Scientist: The target is a predicted GNAT superfamily acetyltransferase from Micromonospora.

Target sequence: MSSEEQALVAEELIDSVERGRFELYRDGELVGWLYYTHLKPNRYALRHTEVESSHQHQGVAGAMVRRVFDEIRAREGTITAICPFVVEFLSRTTTYADLIDARHPGYSDRAAAESAQAKTGG

Starting nanobody, numbered sequentially: QVQLVESGGGLVQAGGSLRLSCAASGSISNILLRGWYRQAPGKQRELVAAITINGRTDYADSVKGRFTLSRDNAKNTVYLQMNSLKPEDTAVYYCNVFANGNYWGQGTQVTVSS

Predicted complex (target, then binder):
Amino acid sequence: MSSEEQALVAEELIDSVERGRFELYRDGELVGWLYYTHLKPNRYALRHTEVESSHQHQGVAGAMVRRVFDEIRAREGTITAICPFVVEFLSRTTTYADLIDARHPGYSDRAAAESAQAKTGG
Amino acid sequence: QVQLVESGGGLVQAGGSLRLSCAASGSISNILLRGWYRQAPGKQRELVAAITINGRTDYADSVKGRFTLSRDNAKNTVYLQMNSLKPEDTAVYYCNVFANGNYWGQGTQVTVSS
């Protein structure tokens, strides 16, 4: 892919309130989604990340998480890290540490987050 | 192994002050958040004060203006200065480090008598 082709790929994050998830689109195609609930107004429990099967291993989840964090920051909100991918993302960088909800930070360990997901019917 | 060493709890008269300290030792990486939480009998554990690695502080509404969180990064230590203490502040106070793991101290009792 040339750098110009990469620059022309339109990427858009949409907050689907009725589905309780952020949705990432590339060139109008849904490529990933991140389910959330609110613990309180403007406090986002980030629960589960999915990537469309044909778009796996293309950096979709990482790109989506960054956009979701940027959007929550713009809303002056906080996050609770429940999703194992989000937990792992936060373990690799401090760039978004200011979003962590000190009252309910969630998991700091991916294995614990994965175990919790398995218990809910996996 | 990680250890959090808490100190400074005890019995104090209402209106008094205490200073809690929490020194962290061992291999801790990627510290994102550290601070103090408390639990009174019959209640759930609640935030008292916390600071993120980027310097954002957060205080429970009930302690704002009375409690001050500070840190000494050279000593890997956080402090909680508790002024104008009230009987309602009576609780076990826990130090927490949210990092490559979620580490808790053993808790220190703070008792404020009227």

Colleague: Every structure and outcome here comes from a prediction model, with no binding measured.

Scientist: What does L32F/T52N/N54G do to the binder? L32 rests against target L90, T94, A97 and I100, T52 against target A97 and D98, and N54 hydrogen-bonds to the target's D98 backbone.

Colleague: Predicted affinity is much lower. N52 picks up that backbone bond, but G54 has no stable contact, binder R56 loses its own bond there, and F32 misses target T94. A weaker hold around target D98 may outweigh the packing gained elsewhere.

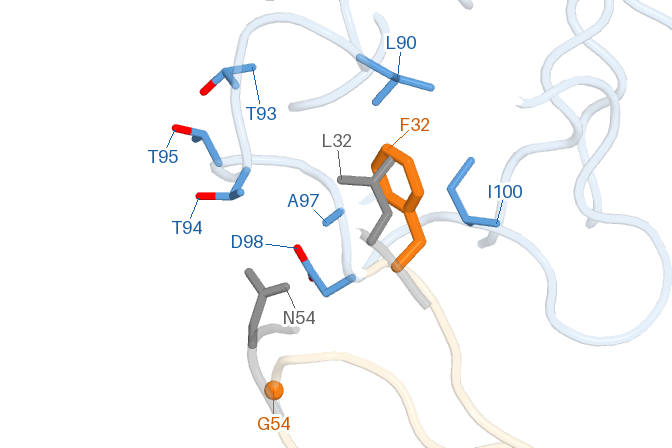
L32F and N54G near target L90, T94 and D98, with old side chains gray, new ones orange and target residues blue. In every panel, a dashed line is a polar contact in that particular model; the text goes by what most predictions agree on, which may be fewer bonds.

Scientist: And L33V/T52V/N100D? Binder L33 touches target A102, T52 meets target A97 and D98, and N100 grazes target S108.

Colleague: Predicted affinity decreases sharply, and the binder has no reliable placement. Valine may be too short at 33, though the mutations can't be separated.

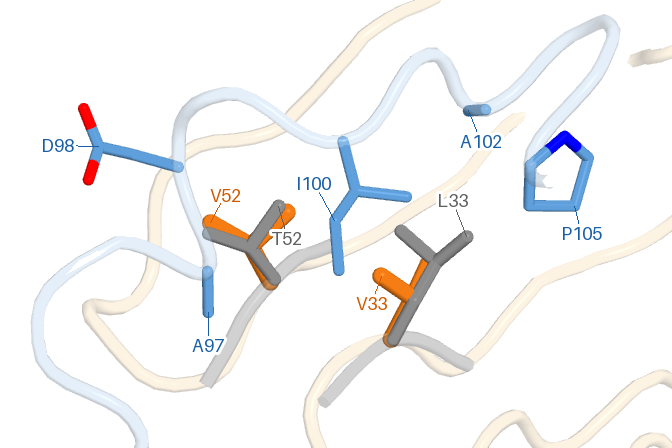
T52V and L33V overlaid on the parent pose, near target A97, D98 and A102.

Scientist: N54M/D58V/Y59I is all in CDR2. N54 bonds to target D98, while D58 forms a salt bridge with target R103 and Y59's backbone bonds to that arginine.

Colleague: Predicted affinity is far lower, with the pose uncertain. Methionine and valine can't reproduce the polar side-chain contacts, which probably matters on this charged stretch.

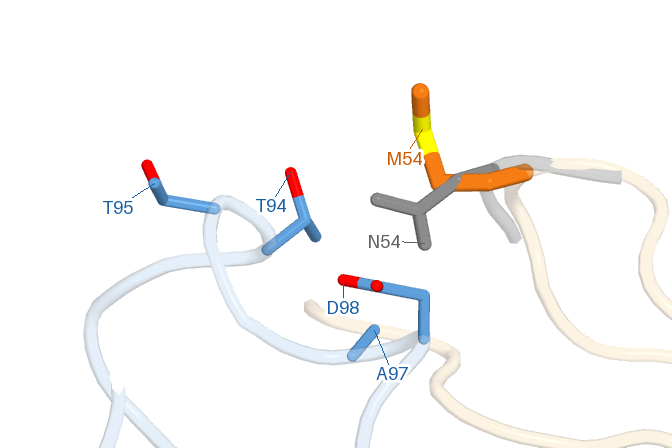
N54M near target T94, A97 and D98.

Scientist: What about L32I/A50L/D58W? L32 covers the target's L90–I100 patch, A50 brushes target A102, and D58 pairs with target R103.

Colleague: No dependable complex emerges, and predicted affinity decreases greatly. The bulkier residues at 50 and 58 may crowd that target loop.

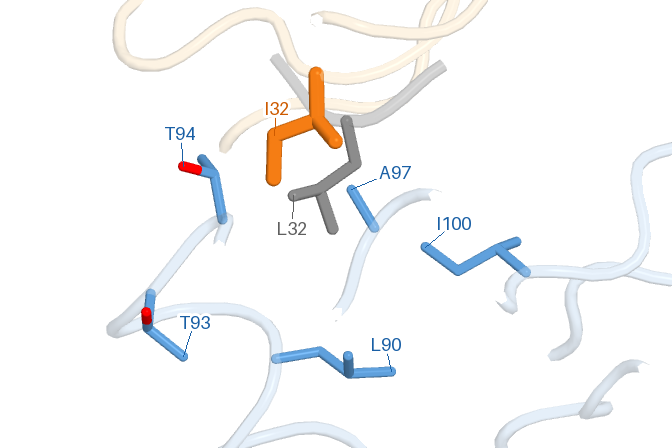
L32I overlaid on the parent pose, near target L90, A97 and I100.

Scientist: Take L32K/L33I/R34M. The leucines contact that same patch and target A102, respectively, while R34 has no consistent partner.

Colleague: Predicted affinity is lower. K32 keeps target L90, A97 and I100 but loses T94, I33 adds target I100, and M34 stays out of contact. Putting lysine's charge against nonpolar residues may carry a cost.

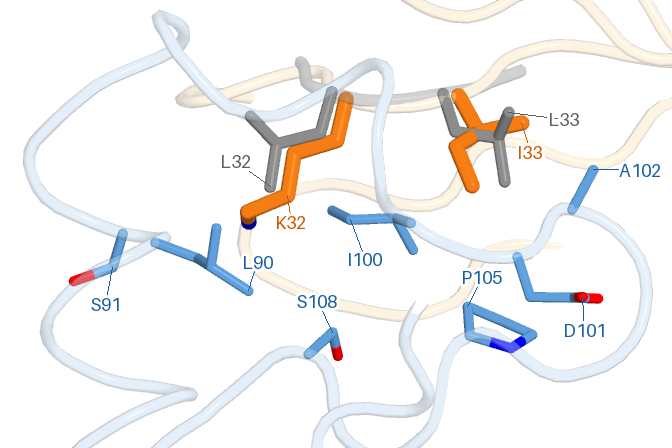
L32K and L33I near target L90, I100 and A102.

Scientist: How does I31L/L32I/A99E fare? I31 skims target T94, L32 sits on the nonpolar patch, and A99 skims target S108.

Colleague: Predicted affinity decreases steeply, and the placement is unreliable. L32I again appears in a poor design, so branching close to the backbone may fit badly there.

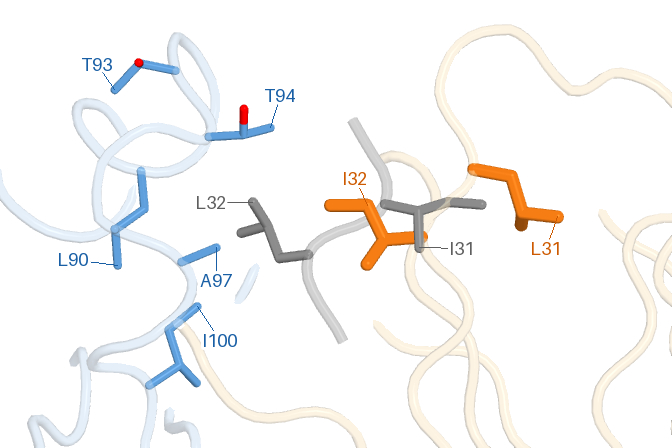
L32I and I31L overlaid on the parent pose, near target L90, T94 and I100.

Scientist: And L33I/I53V/N54V? These binder residues contact target A102, T94 and D98, in that order.

Colleague: Predicted affinity is much lower, without a trustworthy pose. Valine lacks asparagine's hydrogen-bonding amide, which could loosen the hold on target D98.

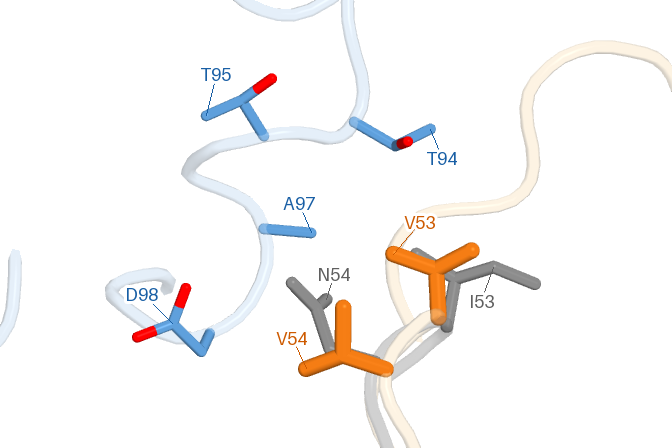
N54V and I53V overlaid on the parent pose, near target T94 and D98.

Scientist: In N30F/L33R/A99Y, N30 starts out bonded to the target's S91 backbone, L33 lies on target A102, and A99 hardly reaches target S108.

Colleague: The binding mode is unresolved and predicted affinity is far lower. Plausibly the rings need too much room, or arginine dislikes the nonpolar contact at 33.

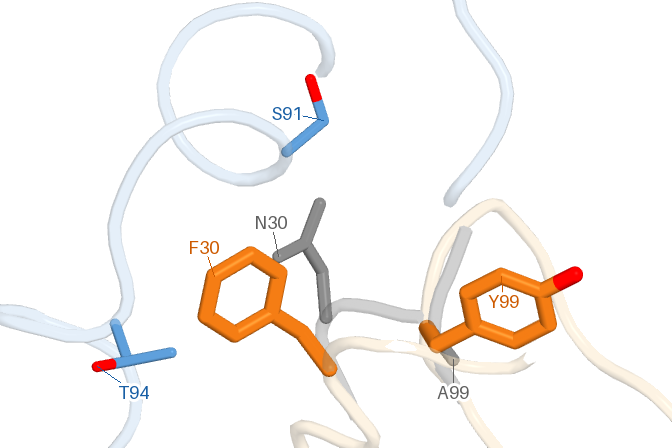
N30F and A99Y overlaid on the parent pose, near target S91 and T94.

Scientist: What happens with L33T/D58L/N102H? L33 meets target A102, D58 pairs with target R103, and N102's backbone bonds to target S108.

Colleague: Predicted affinity decreases heavily, leaving no convincing pose. Trading away both a nonpolar side chain and a charge pair may be too much.

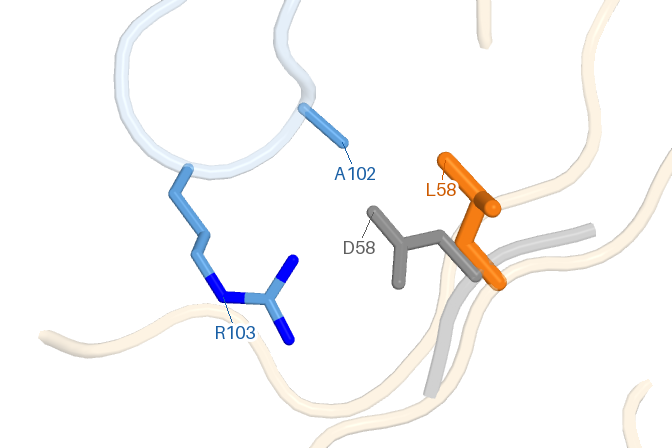
D58L overlaid on the parent pose, near target A102 and R103.

Scientist: Consider I31F/I53S/R56G. I31 grazes target T94, I53 leans on it, and R56 bonds to the target's D98 backbone.

Colleague: Predicted affinity is far lower, and the model can't place the binder with confidence. Glycine removes the arginine side chain and adds loop flexibility, one possible cause.

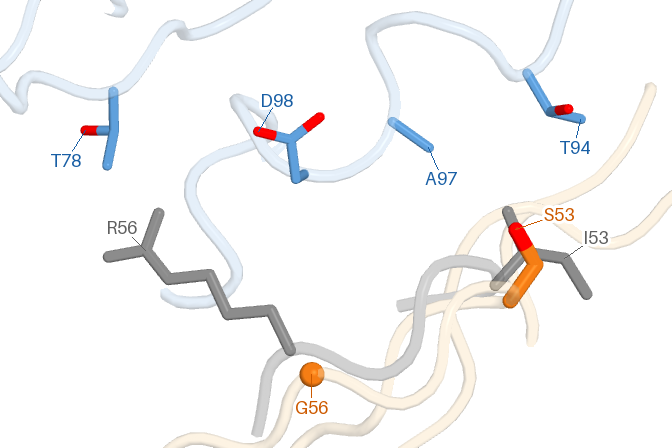
R56G and I53S overlaid on the parent pose, near target T94, A97 and D98.

Scientist: And L32R/R34M/A99G? L32 touches target L90, T94, A97 and I100, R34 nothing consistently, and A99 only the edge of target S108.

Colleague: Predicted affinity decreases. R32 bonds to the target's S108 backbone but keeps only I100 from the patch, while M34 and G99 add nothing. Binder L47 and F98 also lose some packing. R34M is in both designs with this outcome, so it might disturb the support for these contacts.

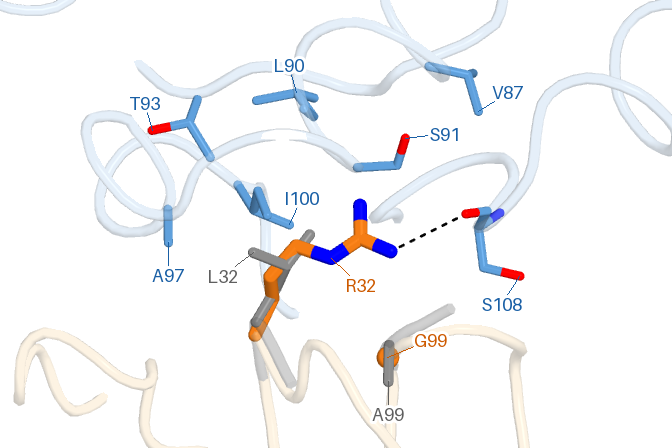
L32R and A99G near target L90, I100 and S108.

Scientist: What of L32I/F98I/G101T? L32 covers the patch, F98 lies against target I100 and P105 through S108, and G101's backbone bonds to target S108.

Colleague: Predicted affinity is much lower, with the pose in doubt. Isoleucine probably can't cover that loop as a flat ring does.

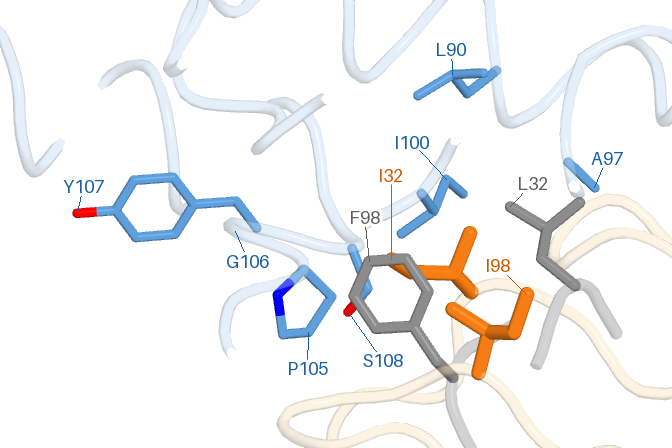
F98I and L32I near target L90, I100 and P105 through S108.

Scientist: Then L32R/T52N/G101Y. L32 is on the patch, T52 contacts target A97 and D98, and G101 has its backbone bond to target S108.

Colleague: Predicted affinity increases, and this becomes the parent sequence. R32 bonds to the target's L90 backbone while lying against target A97 and I100, and binder I53 gains target A97. N52 just grazes target D98, Y101 brushes target S108 and D109, and binder Y37, L47 and N54 lose contacts. Arginine's long stem and polar tip may suit the patch, but L32R and T52N each appeared in a poorer design, so the contacts don't fully explain the gain.

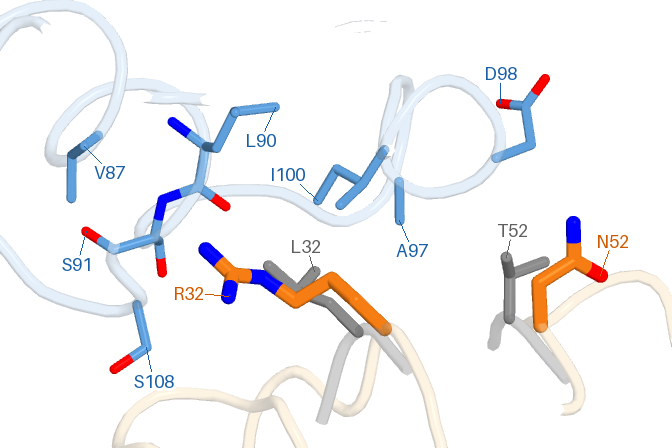
L32R and T52N near target L90, A97, D98 and I100.

Scientist: From there, R32K/L33I/N54P? R32 has those new contacts, L33 touches target A102 and P105, and N54 is only lightly against target D98.

Colleague: Predicted affinity decreases sharply, with no settled pose. Lysine offers fewer hydrogen-bond donors than arginine, and proline may distort CDR2.

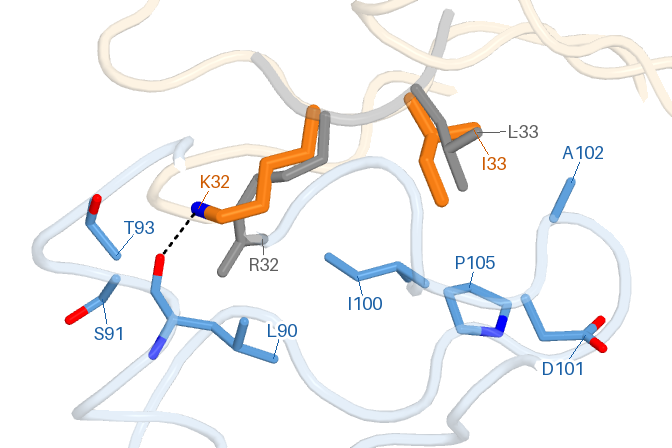
R32K and L33I near target L90, I100, A102 and P105.

Scientist: How about I53S/D58T/N102T? I53 rests on target A97, D58 touches target A102 and pairs with target R103, and N102's backbone bonds to target S108.

Colleague: Predicted affinity is higher, so this is the new parent sequence. S53 bonds to the target's D98 backbone, T58 fits against target A102 and R103, and T102 adds a side-chain bond to target S108. Binder N30 trades its bond to target S91 for packing on T94, while binder R32 and L33 gain packing on target L90 and I100. Small hydroxyl residues seem to suit these edges, and the salt bridge appears dispensable here. Since I53S also appeared in a poor design, the credit stays with the combination.

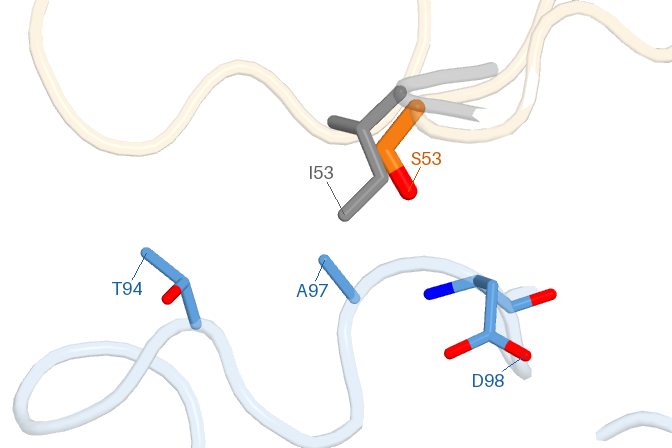
I53S near target T94, A97 and D98.

Scientist: And T58D/N100D/Y101G? T58 contacts target A102 and R103, N100 now touches target S91 and bonds to its backbone, and Y101 brushes target S108 and D109.

Colleague: Predicted affinity is far lower. D58 keeps target A102 but pairs with target R43 instead of R103, and D100 and G101 merely graze target S108. Binder S53 loses its bond, and binder L33 loses target I100. Aspartate can't donate a hydrogen bond as asparagine does, which may explain losing target S91.

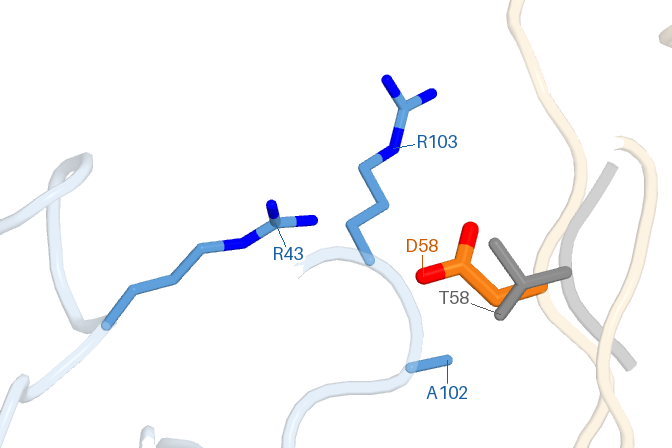
T58D near target R43, A102 and R103.

Scientist: What does L33F/Y59F/F98L give? L33 contacts target I100, A102 and P105, Y59's backbone bonds to target R103, and F98 spans target I100 and P105 through S108.

Colleague: Predicted affinity decreases greatly, and the placement is uncertain. Swapping leucine and phenylalanine keeps both sites nonpolar, suggesting that shape matters too.

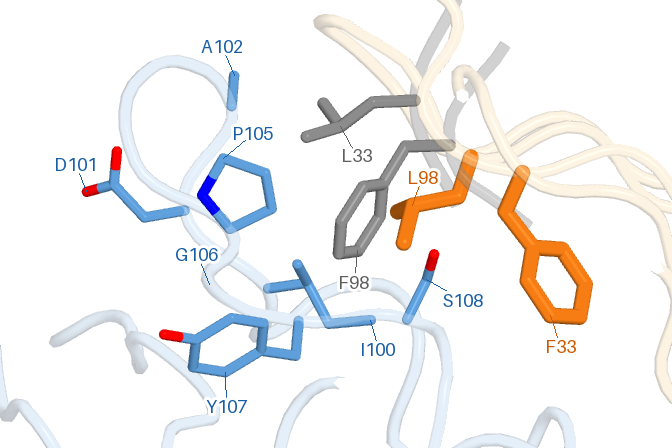
F98L and L33F near target I100, A102, P105 and Y107.

Scientist: And N30S/R32S/A99L? N30 bonds to the target's L90 backbone and touches target T94, R32 lies on target L90, A97 and I100, and A99 skims target S108.

Colleague: No credible pose emerges, and predicted affinity is much lower. Serine is probably too short to cover the patch.

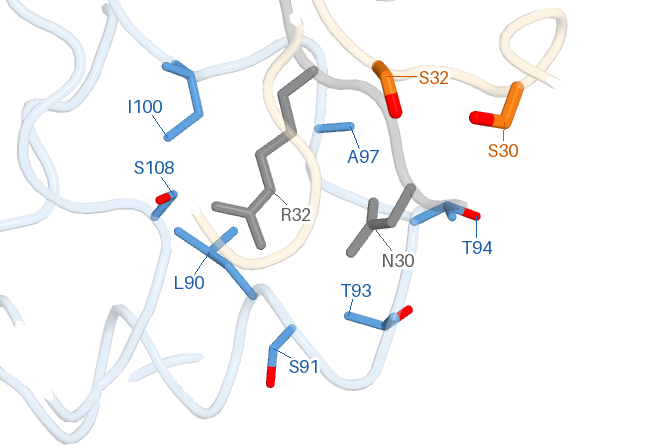
R32S and N30S overlaid on the parent pose, near target L90, T94 and I100.

Scientist: What about R32P/N54D/F98W? R32 covers the patch, N54 rests against target D98, and F98 lies along the target's P105–S108 loop.

Colleague: Predicted affinity decreases steeply, with no reliable complex. Proline may bend CDR1, aspartate may repel target D98, and tryptophan may be too large.

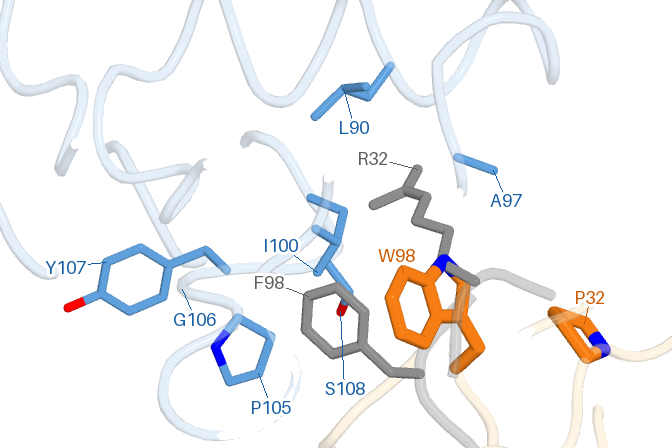
F98W and R32P overlaid on the parent pose, near target L90, I100 and P105 through S108.

Scientist: Which design is best overall?

Colleague: The one carrying L32R/T52N/I53S/D58T/G101Y/N102T. Its predicted affinity is much higher than the starting nanobody's, and its interface is modelled with confidence.

Final sequence: QVQLVESGGGLVQAGGSLRLSCAASGSISNIRLRGWYRQAPGKQRELVAAINSNGRTTYADSVKGRFTLSRDNAKNTVYLQMNSLKPEDTAVYYCNVFANYTYWGQGTQVTVSS

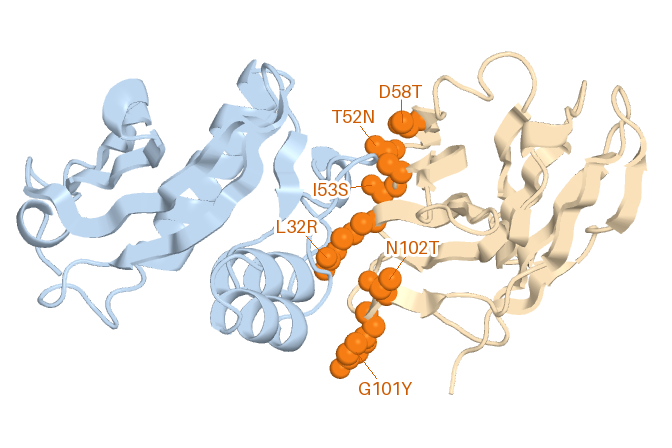
The whole final complex, with the target pale blue, the binder pale orange and side chains that differ from the start as orange spheres.

Scientist: So what does this target want from a binder?

Colleague: The predictions favor a nonpolar center with polar edges. Binder 32 needs a long side chain across target L90, A97 and I100, with arginine in the best combination. L33 and F98 cover target I100 and the following loop, and every design replacing either has lower predicted affinity.

Around them, binder N30, S53, N100 and T102 hydrogen-bond to target L90, D98, S91 and S108, respectively. Binder N54 rests against target D98, while binder T58 and the Y59 backbone hold target R103.

The predictions disfavor isoleucine, serine or proline at binder 32, replacing binder N54 or A99, large hydrophobic residues at binder 58, and aspartate at binder 100. Because mutations always come in groups, these preferences remain inferences about combinations.